A glycine in an exposed loop was the most distinctive residue of this site on the proteic killer suppression protein from Actinomycetes: with no side chain, it left its backbone open to an approaching helix. All structures and outcomes here came from computed predictions of the interface, not from measurements.

Target sequence: MHVEYDSNDLERLCTDEKEMKRERSDLVKKLPLRIKALEEAQSVSHLKEHDPLGHWHQLTGDWEGHWAGSVSKNHRIIIRPEGVARDALGEAVFVTVVEAGYDYH

Starting minibinder, 66 residues: DKETIKAFNALIAELIEKSKHLNPKYKELMRKYVKKFTRALEEGGDLKEVYEEFKKEAEELDKENN

Predicted starting complex, target first:
Amino acid sequence: MHVEYDSNDLERLCTDEKEMKRERSDLVKKLPLRIKALEEAQSVSHLKEHDPLGHWHQLTGDWEGHWAGSVSKNHRIIIRPEGVARDALGEAVFVTVVEAGYDYH
Amino acid sequence: DKETIKAFNALIAELIEKSKHLNPKYKELMRKYVKKFTRALEEGGDLKEVYEEFKKEAEELDKENN
Repeated sequence: MHVEYDSNDLERLCTDEKEMKRERSDLVKKLPLRIKALEEAQSVSHLKEHDPLGHWHQLTGDWEGHWAGSVSKNHRIIIRPEGVARDALGEAVFVTVVEAGYDYH
Repeated sequence: DKETIKAFNALIAELIEKSKHLNPKYKELMRKYVKKFTRALEEGGDLKEVYEEFKKEAEELDKENN
């Protein structure tokens, strides 16, 4: 898929391994795997089969319109599928990364 | 309109491939129209009009690269 980032800082964190190691060393094992899955998958609906260890799932409530994947035991990457209806998020081929280490508590 | 949404995303998929090999302007074009189309979806705008504008600009960009 085409992957965009909500900020330049977020893009550096997700795509620059030196920056990721410096800023969030706790994510260096899994975050690159989630980003690779986003780039390789044909659409959002393919993420679960393509990257089963990512535990990709649709969010609800305050995060309606978003999907999440695992980047550590307690942290998530959150994406916004774009160009699709809210009831068809899995059909998206263009996603924006909005968080890359979100803590659920 | 399901058919228009499907056509829009098919064009996005086509431009993703072109953006890997051709011109960074394809990325800018996709960003522009993804924003417009998503807004039209949320606000009940004219999806066909947005798609046709996107298609026209994509065709114009293709001519510049050939």

That glycine, G83, formed backbone hydrogen bonds with binder N9 on helix 1 and T38 on helix 2. The same helices also covered the target's loop residues E82, V84 and V93 and its strand residues H2, E4 and F94. Each step modified the best design so far, called the baseline, and only improvements were carried forward.

## Step 1: M30V

M30V replaced a helix 2 methionine that lay against target H2. Checked in silico, it looked like a severe downgrade. The variant could not be placed reliably on the target. Valine is shorter and less comfortable in a helix, so lost reach or weaker helical support may have been responsible.

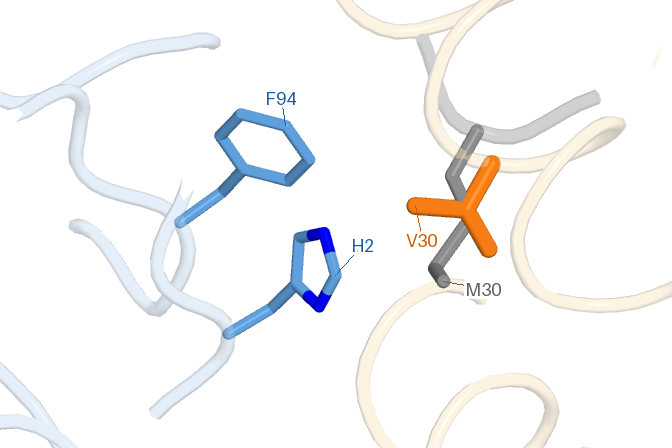
M30V beside target H2 and F94, with the old side chain gray, the new one orange and target residues blue. Here and below, any dashes link polar atoms that lie close in one sampled model; the discussion ignores those that don't recur across predictions.

## Step 2: I16T

I16T put a smaller, polar residue on helix 1, where isoleucine had touched target H2 and V93. Against the baseline, it was predicted to make a better binder, and it was kept. T16 held on to H2 but gave up V93, which binder N9 now touched. Threonine may have suited the polar histidine better, or let the helix settle differently.

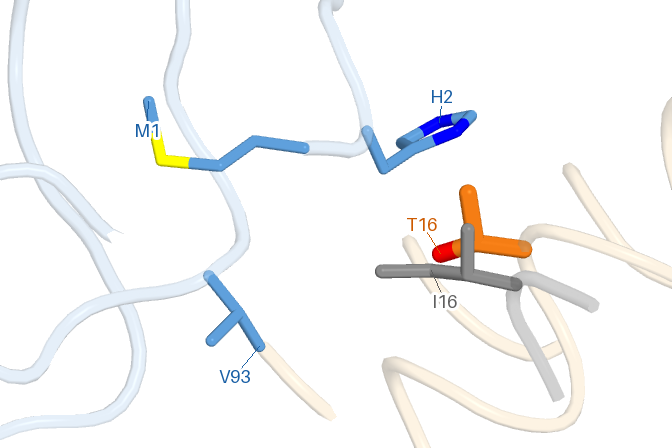
I16T with target M1, H2 and V93.

## Step 3: V34A

V34A trimmed a helix 2 valine seated on target E82 and F94. For this binder, modelled association was strongly disfavored relative to the baseline. No dependable binding arrangement emerged. Alanine favors helices, so the likelier problem was the loss of the methyl groups that had covered the target's aromatic ring.

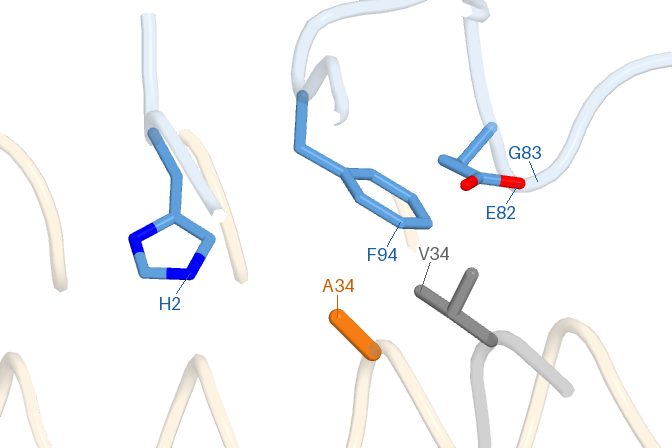
V34A with target H2, E82, G83 and F94.

## Step 4: K27R

K27R preserved the charge of a helix 2 lysine that had rested on target H2. In this variant, predicted recognition of the target improved, making it the new baseline. R27 formed salt bridges with target E4 and E11, while binder T38 lost its hydrogen bond to target G83. Arginine's longer reach and broad guanidinium group probably let it span carboxylates that lysine had not engaged.

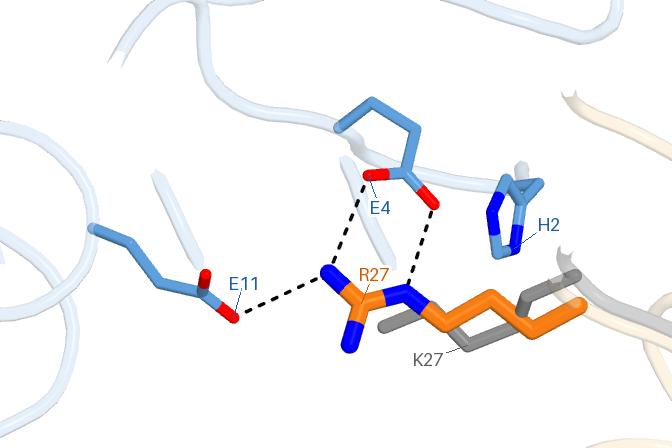
K27R with target H2, E4 and E11.

## Step 5: R27H

R27H exchanged the arginine bridging target E4 and E11 for histidine. Following this change, the target was expected to be bound far worse than by the baseline. H27 lay against target H2, and the bond from binder T38 to target G83 returned. Short and mostly neutral, histidine presumably could not replace the salt bridges, so arginine stayed.

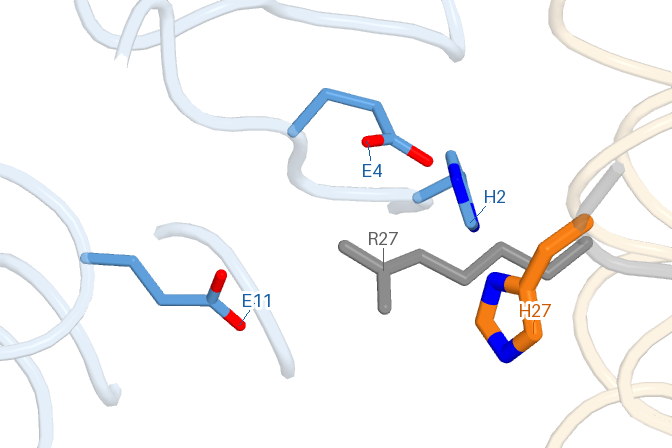
R27H with target H2, E4 and E11.

## Step 6: I12R

I12R introduced a charge on helix 1, where isoleucine had nestled against target V93 and F94. On computational checking, it looked like a major downgrade. There was no trustworthy pose from which to read contacts. The substitution that had suited an acidic patch at position 27 involved the same side chain, but here arginine probably faced a hydrophobic surface with little to compensate for burying its charge.

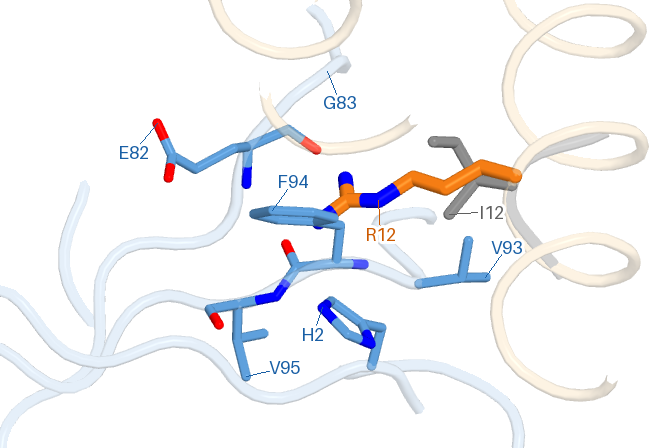
I12R laid onto the earlier design's pose, with target H2, E82, G83, V93, F94 and V95.

## Step 7: N9D

N9D made an acid of the helix 1 asparagine that bonded to the target's G83 backbone and touched V93. It was predicted to leave binding essentially unchanged, and was not adopted. D9 retained the V93 contact but lost the hydrogen bond. Binder T16 and T38 gained bonds to target H2 and G83, respectively, while binder L41 left G83. These shifts may have offset one another.

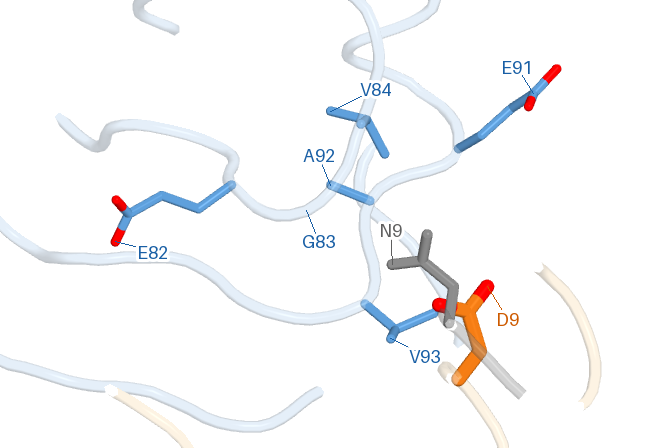
N9D with target E82, G83, V84, E91, A92 and V93.

## Step 8: F8Q

F8Q replaced a helix 1 phenylalanine that only grazed target G83. Computed association was heavily disfavored relative to the baseline. Q8 made no persistent target contact, and binder N9 moved its hydrogen bond from the target's G83 backbone to that of E91. Binder R27 and T38 actually gained contacts, so the interface offered no clear explanation. The ring may instead have braced the binder's own helices.

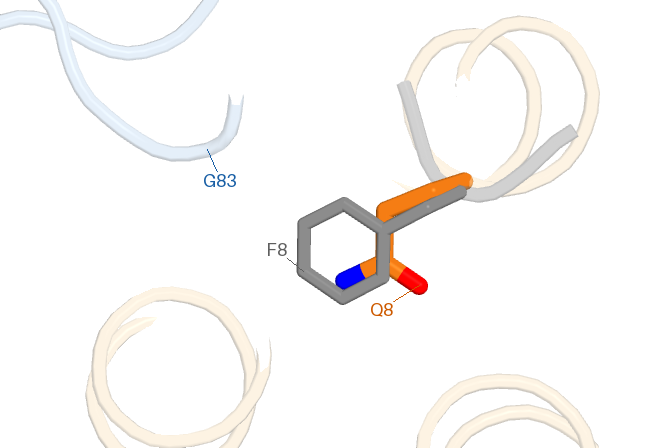
F8Q with target G83.

## Step 9: L41S

L41S shrank a helix 2 leucine that covered target G83 and V84. Predicted recognition was about equal to that of the baseline, which stood. S41 touched target A85 instead. Binder T16 and T38 gained hydrogen bonds to target H2 and G83, while binder N9 lost its own. This end of the interface seemed able to rearrange around a small polar residue.

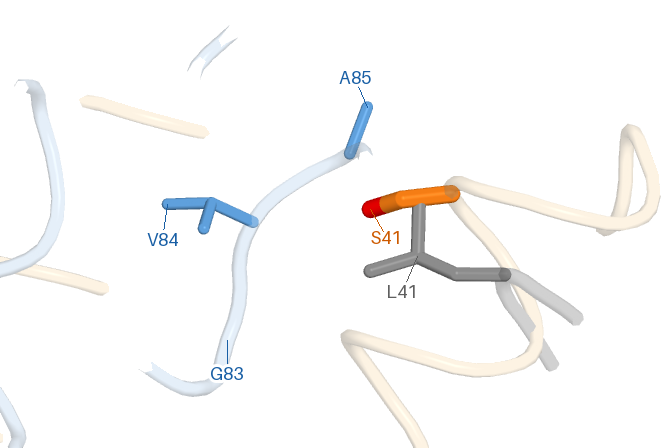
L41S with target G83, V84 and A85.

## Step 10: F37Y

F37Y added a hydroxyl to the helix 2 ring lying on target G83. After this change, the target was expected to be bound worse than by the baseline. Y37 still met the glycine and binder T38 regained its bond there, but binder N9 and L41 lost their contacts with it. Similar shifts had been tolerated earlier, so the cost may have come from fitting a hydroxyl into close, nonpolar surroundings.

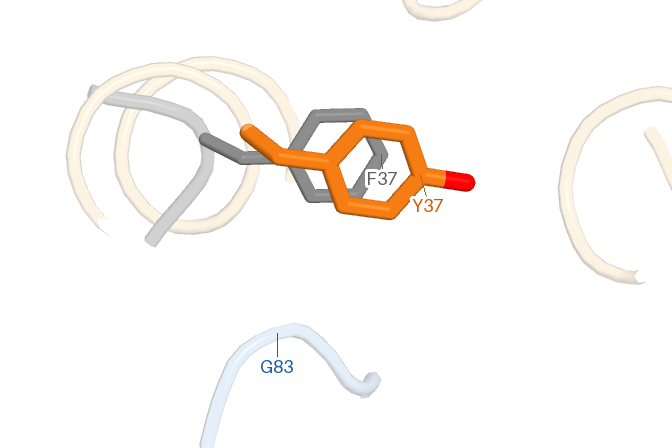
F37Y with target G83.

## Step 11: I5T

I5T altered a helix 1 isoleucine that merely brushed target G83 and V84. Checked in silico, it looked like a wash and was set aside. T5 touched the same residues just as lightly. Small adjustments appeared elsewhere, including binder M30 reaching target F94, but position 5 seemed too peripheral for this swap to matter.

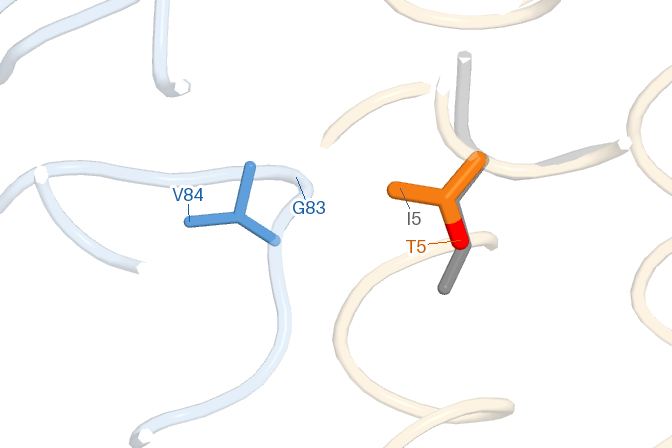
I5T with target G83 and V84.

## Step 12: R31I and L41I

R31I and L41I came together on helix 2. R31 had leaned on target E4 and formed a salt bridge with it, while L41 had covered target G83 and V84. Against the baseline, the pair was predicted to give a better binder, and both were carried forward.

I31 contacted target E4 and F94, I41 sat on target V84 and A85, and binder T38 recovered its bond to the G83 backbone. Extra hydrophobic cover on F94 may have outweighed the lost salt bridge, especially with binder R27 already pairing with E4. A better fit along the loop was also plausible, and neither change was tested alone.

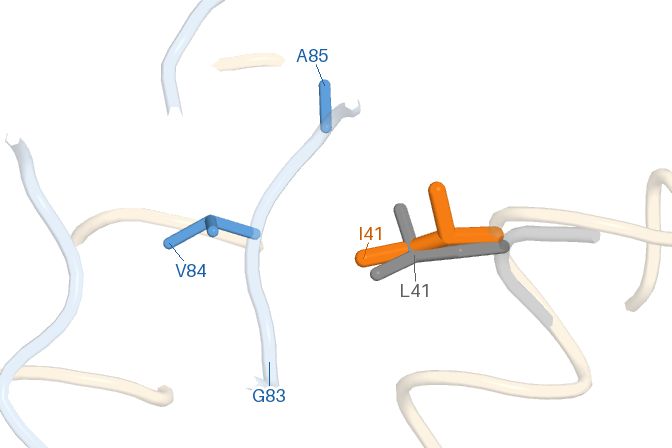
L41I with target G83, V84 and A85.

## Step 13: I12L

I12L moved the branch point of the helix 1 side chain resting on target V93 and F94. Modelled association was on par with the baseline, so isoleucine remained. L12 kept both partners, although binder R27 lost its salt bridge to target E11. Set beside I12R, this suggested that hydrophobic character mattered more here than exact shape.

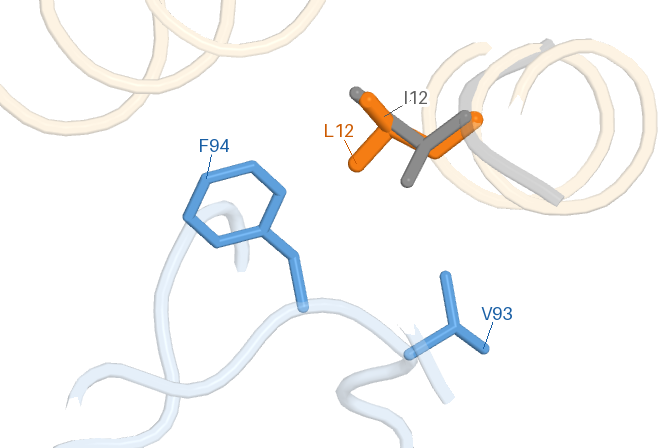
I12L with target V93 and F94.

## Step 14: E14K

E14K reversed the charge of a helix 1 glutamate that had no lasting contact with the target. In this variant, computed recognition roughly matched the baseline, and the change was not retained. K14 also stayed clear of the target, probably too far away for its charge to count.

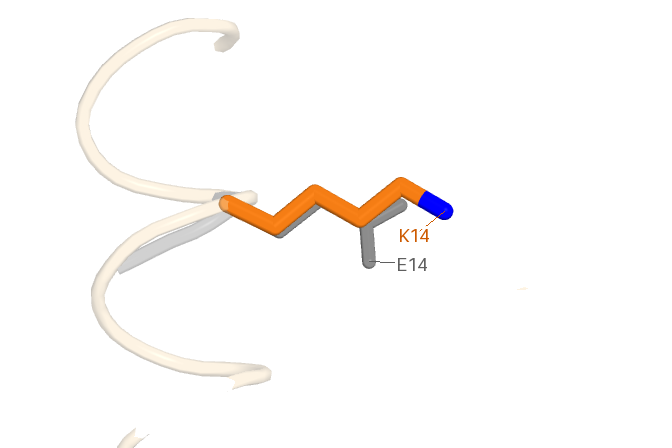
E14K, with no target residue close enough to be drawn.

## Step 15: V34W and T38Y

V34W and T38Y brought large aromatics onto helix 2, where valine had fitted against target E82 and F94 and threonine had bonded to the G83 backbone. Following these changes, the target was expected to be bound much more poorly than by the baseline. No convincing complex was obtained. Crowding against the loop seemed likely, though the blame could not be assigned to either ring.

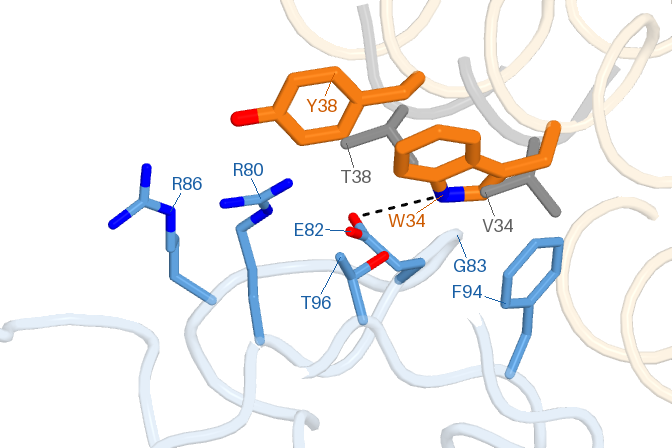
V34W and T38Y with target R80, E82, G83, R86, F94 and T96.

## Step 16: R27Y

R27Y substituted tyrosine for the helix 2 arginine paired with target E4 and E11. Examined in silico, it looked like a steep downgrade. Y27 rested on target H2 without salt bridges, as histidine and lysine had done. Together, these variants suggested that the position's value lay in delivering a positive charge to the glutamates.

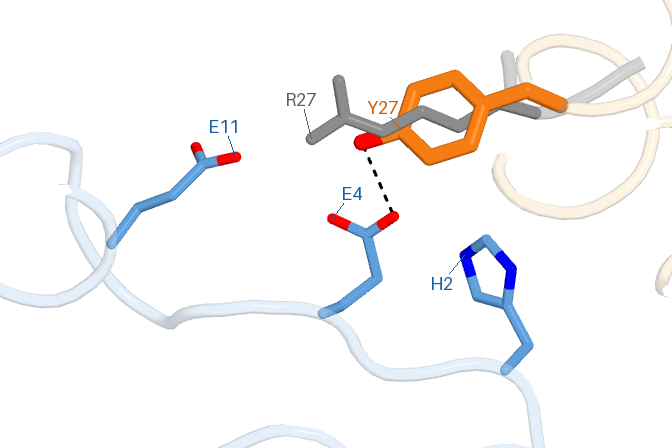
R27Y with target H2, E4 and E11.

## The resulting design

The best design carried I16T, K27R, R31I and L41I. It was predicted to be a far better binder than the starting design, and its interface was modelled with confidence.

Final sequence: DKETIKAFNALIAELTEKSKHLNPKYRELMIKYVKKFTRAIEEGGDLKEVYEEFKKEAEELDKENN

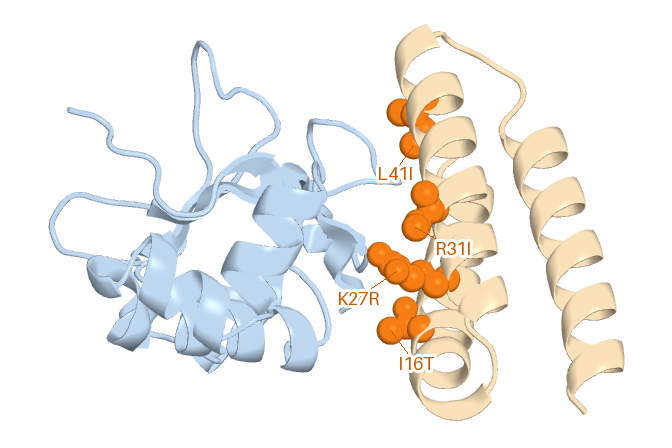
The whole final complex, with the target pale blue, the binder pale orange and side chains that differ from the start as orange spheres.

## What this target wanted

The predictions favored a hydrophobic center over target V93 and F94, with isoleucine or leucine at binder position 12 and valine at 34. Beside it, they favored arginine at 27 to reach target E4 and E11, and methionine at 30 and threonine at 16 against target H2. Isoleucines at 31 and 41, favored as a pair, extended the cover over target F94, V84 and A85.

At target G83, the preferred partner was binder F37, with F8 nearby, perhaps as structural support. Binder N9 and T38 supplied hydrogen bonds to that backbone, though either bond could be traded for other contacts. Positions 5, 14 and 41 tolerated the polar substitutions tried.

The predictions argued against shortening binder M30 or V34, placing arginine at 12, making F8 or F37 more polar, replacing R27 with a neutral ring, or putting bulky aromatics at 34 and 38 together.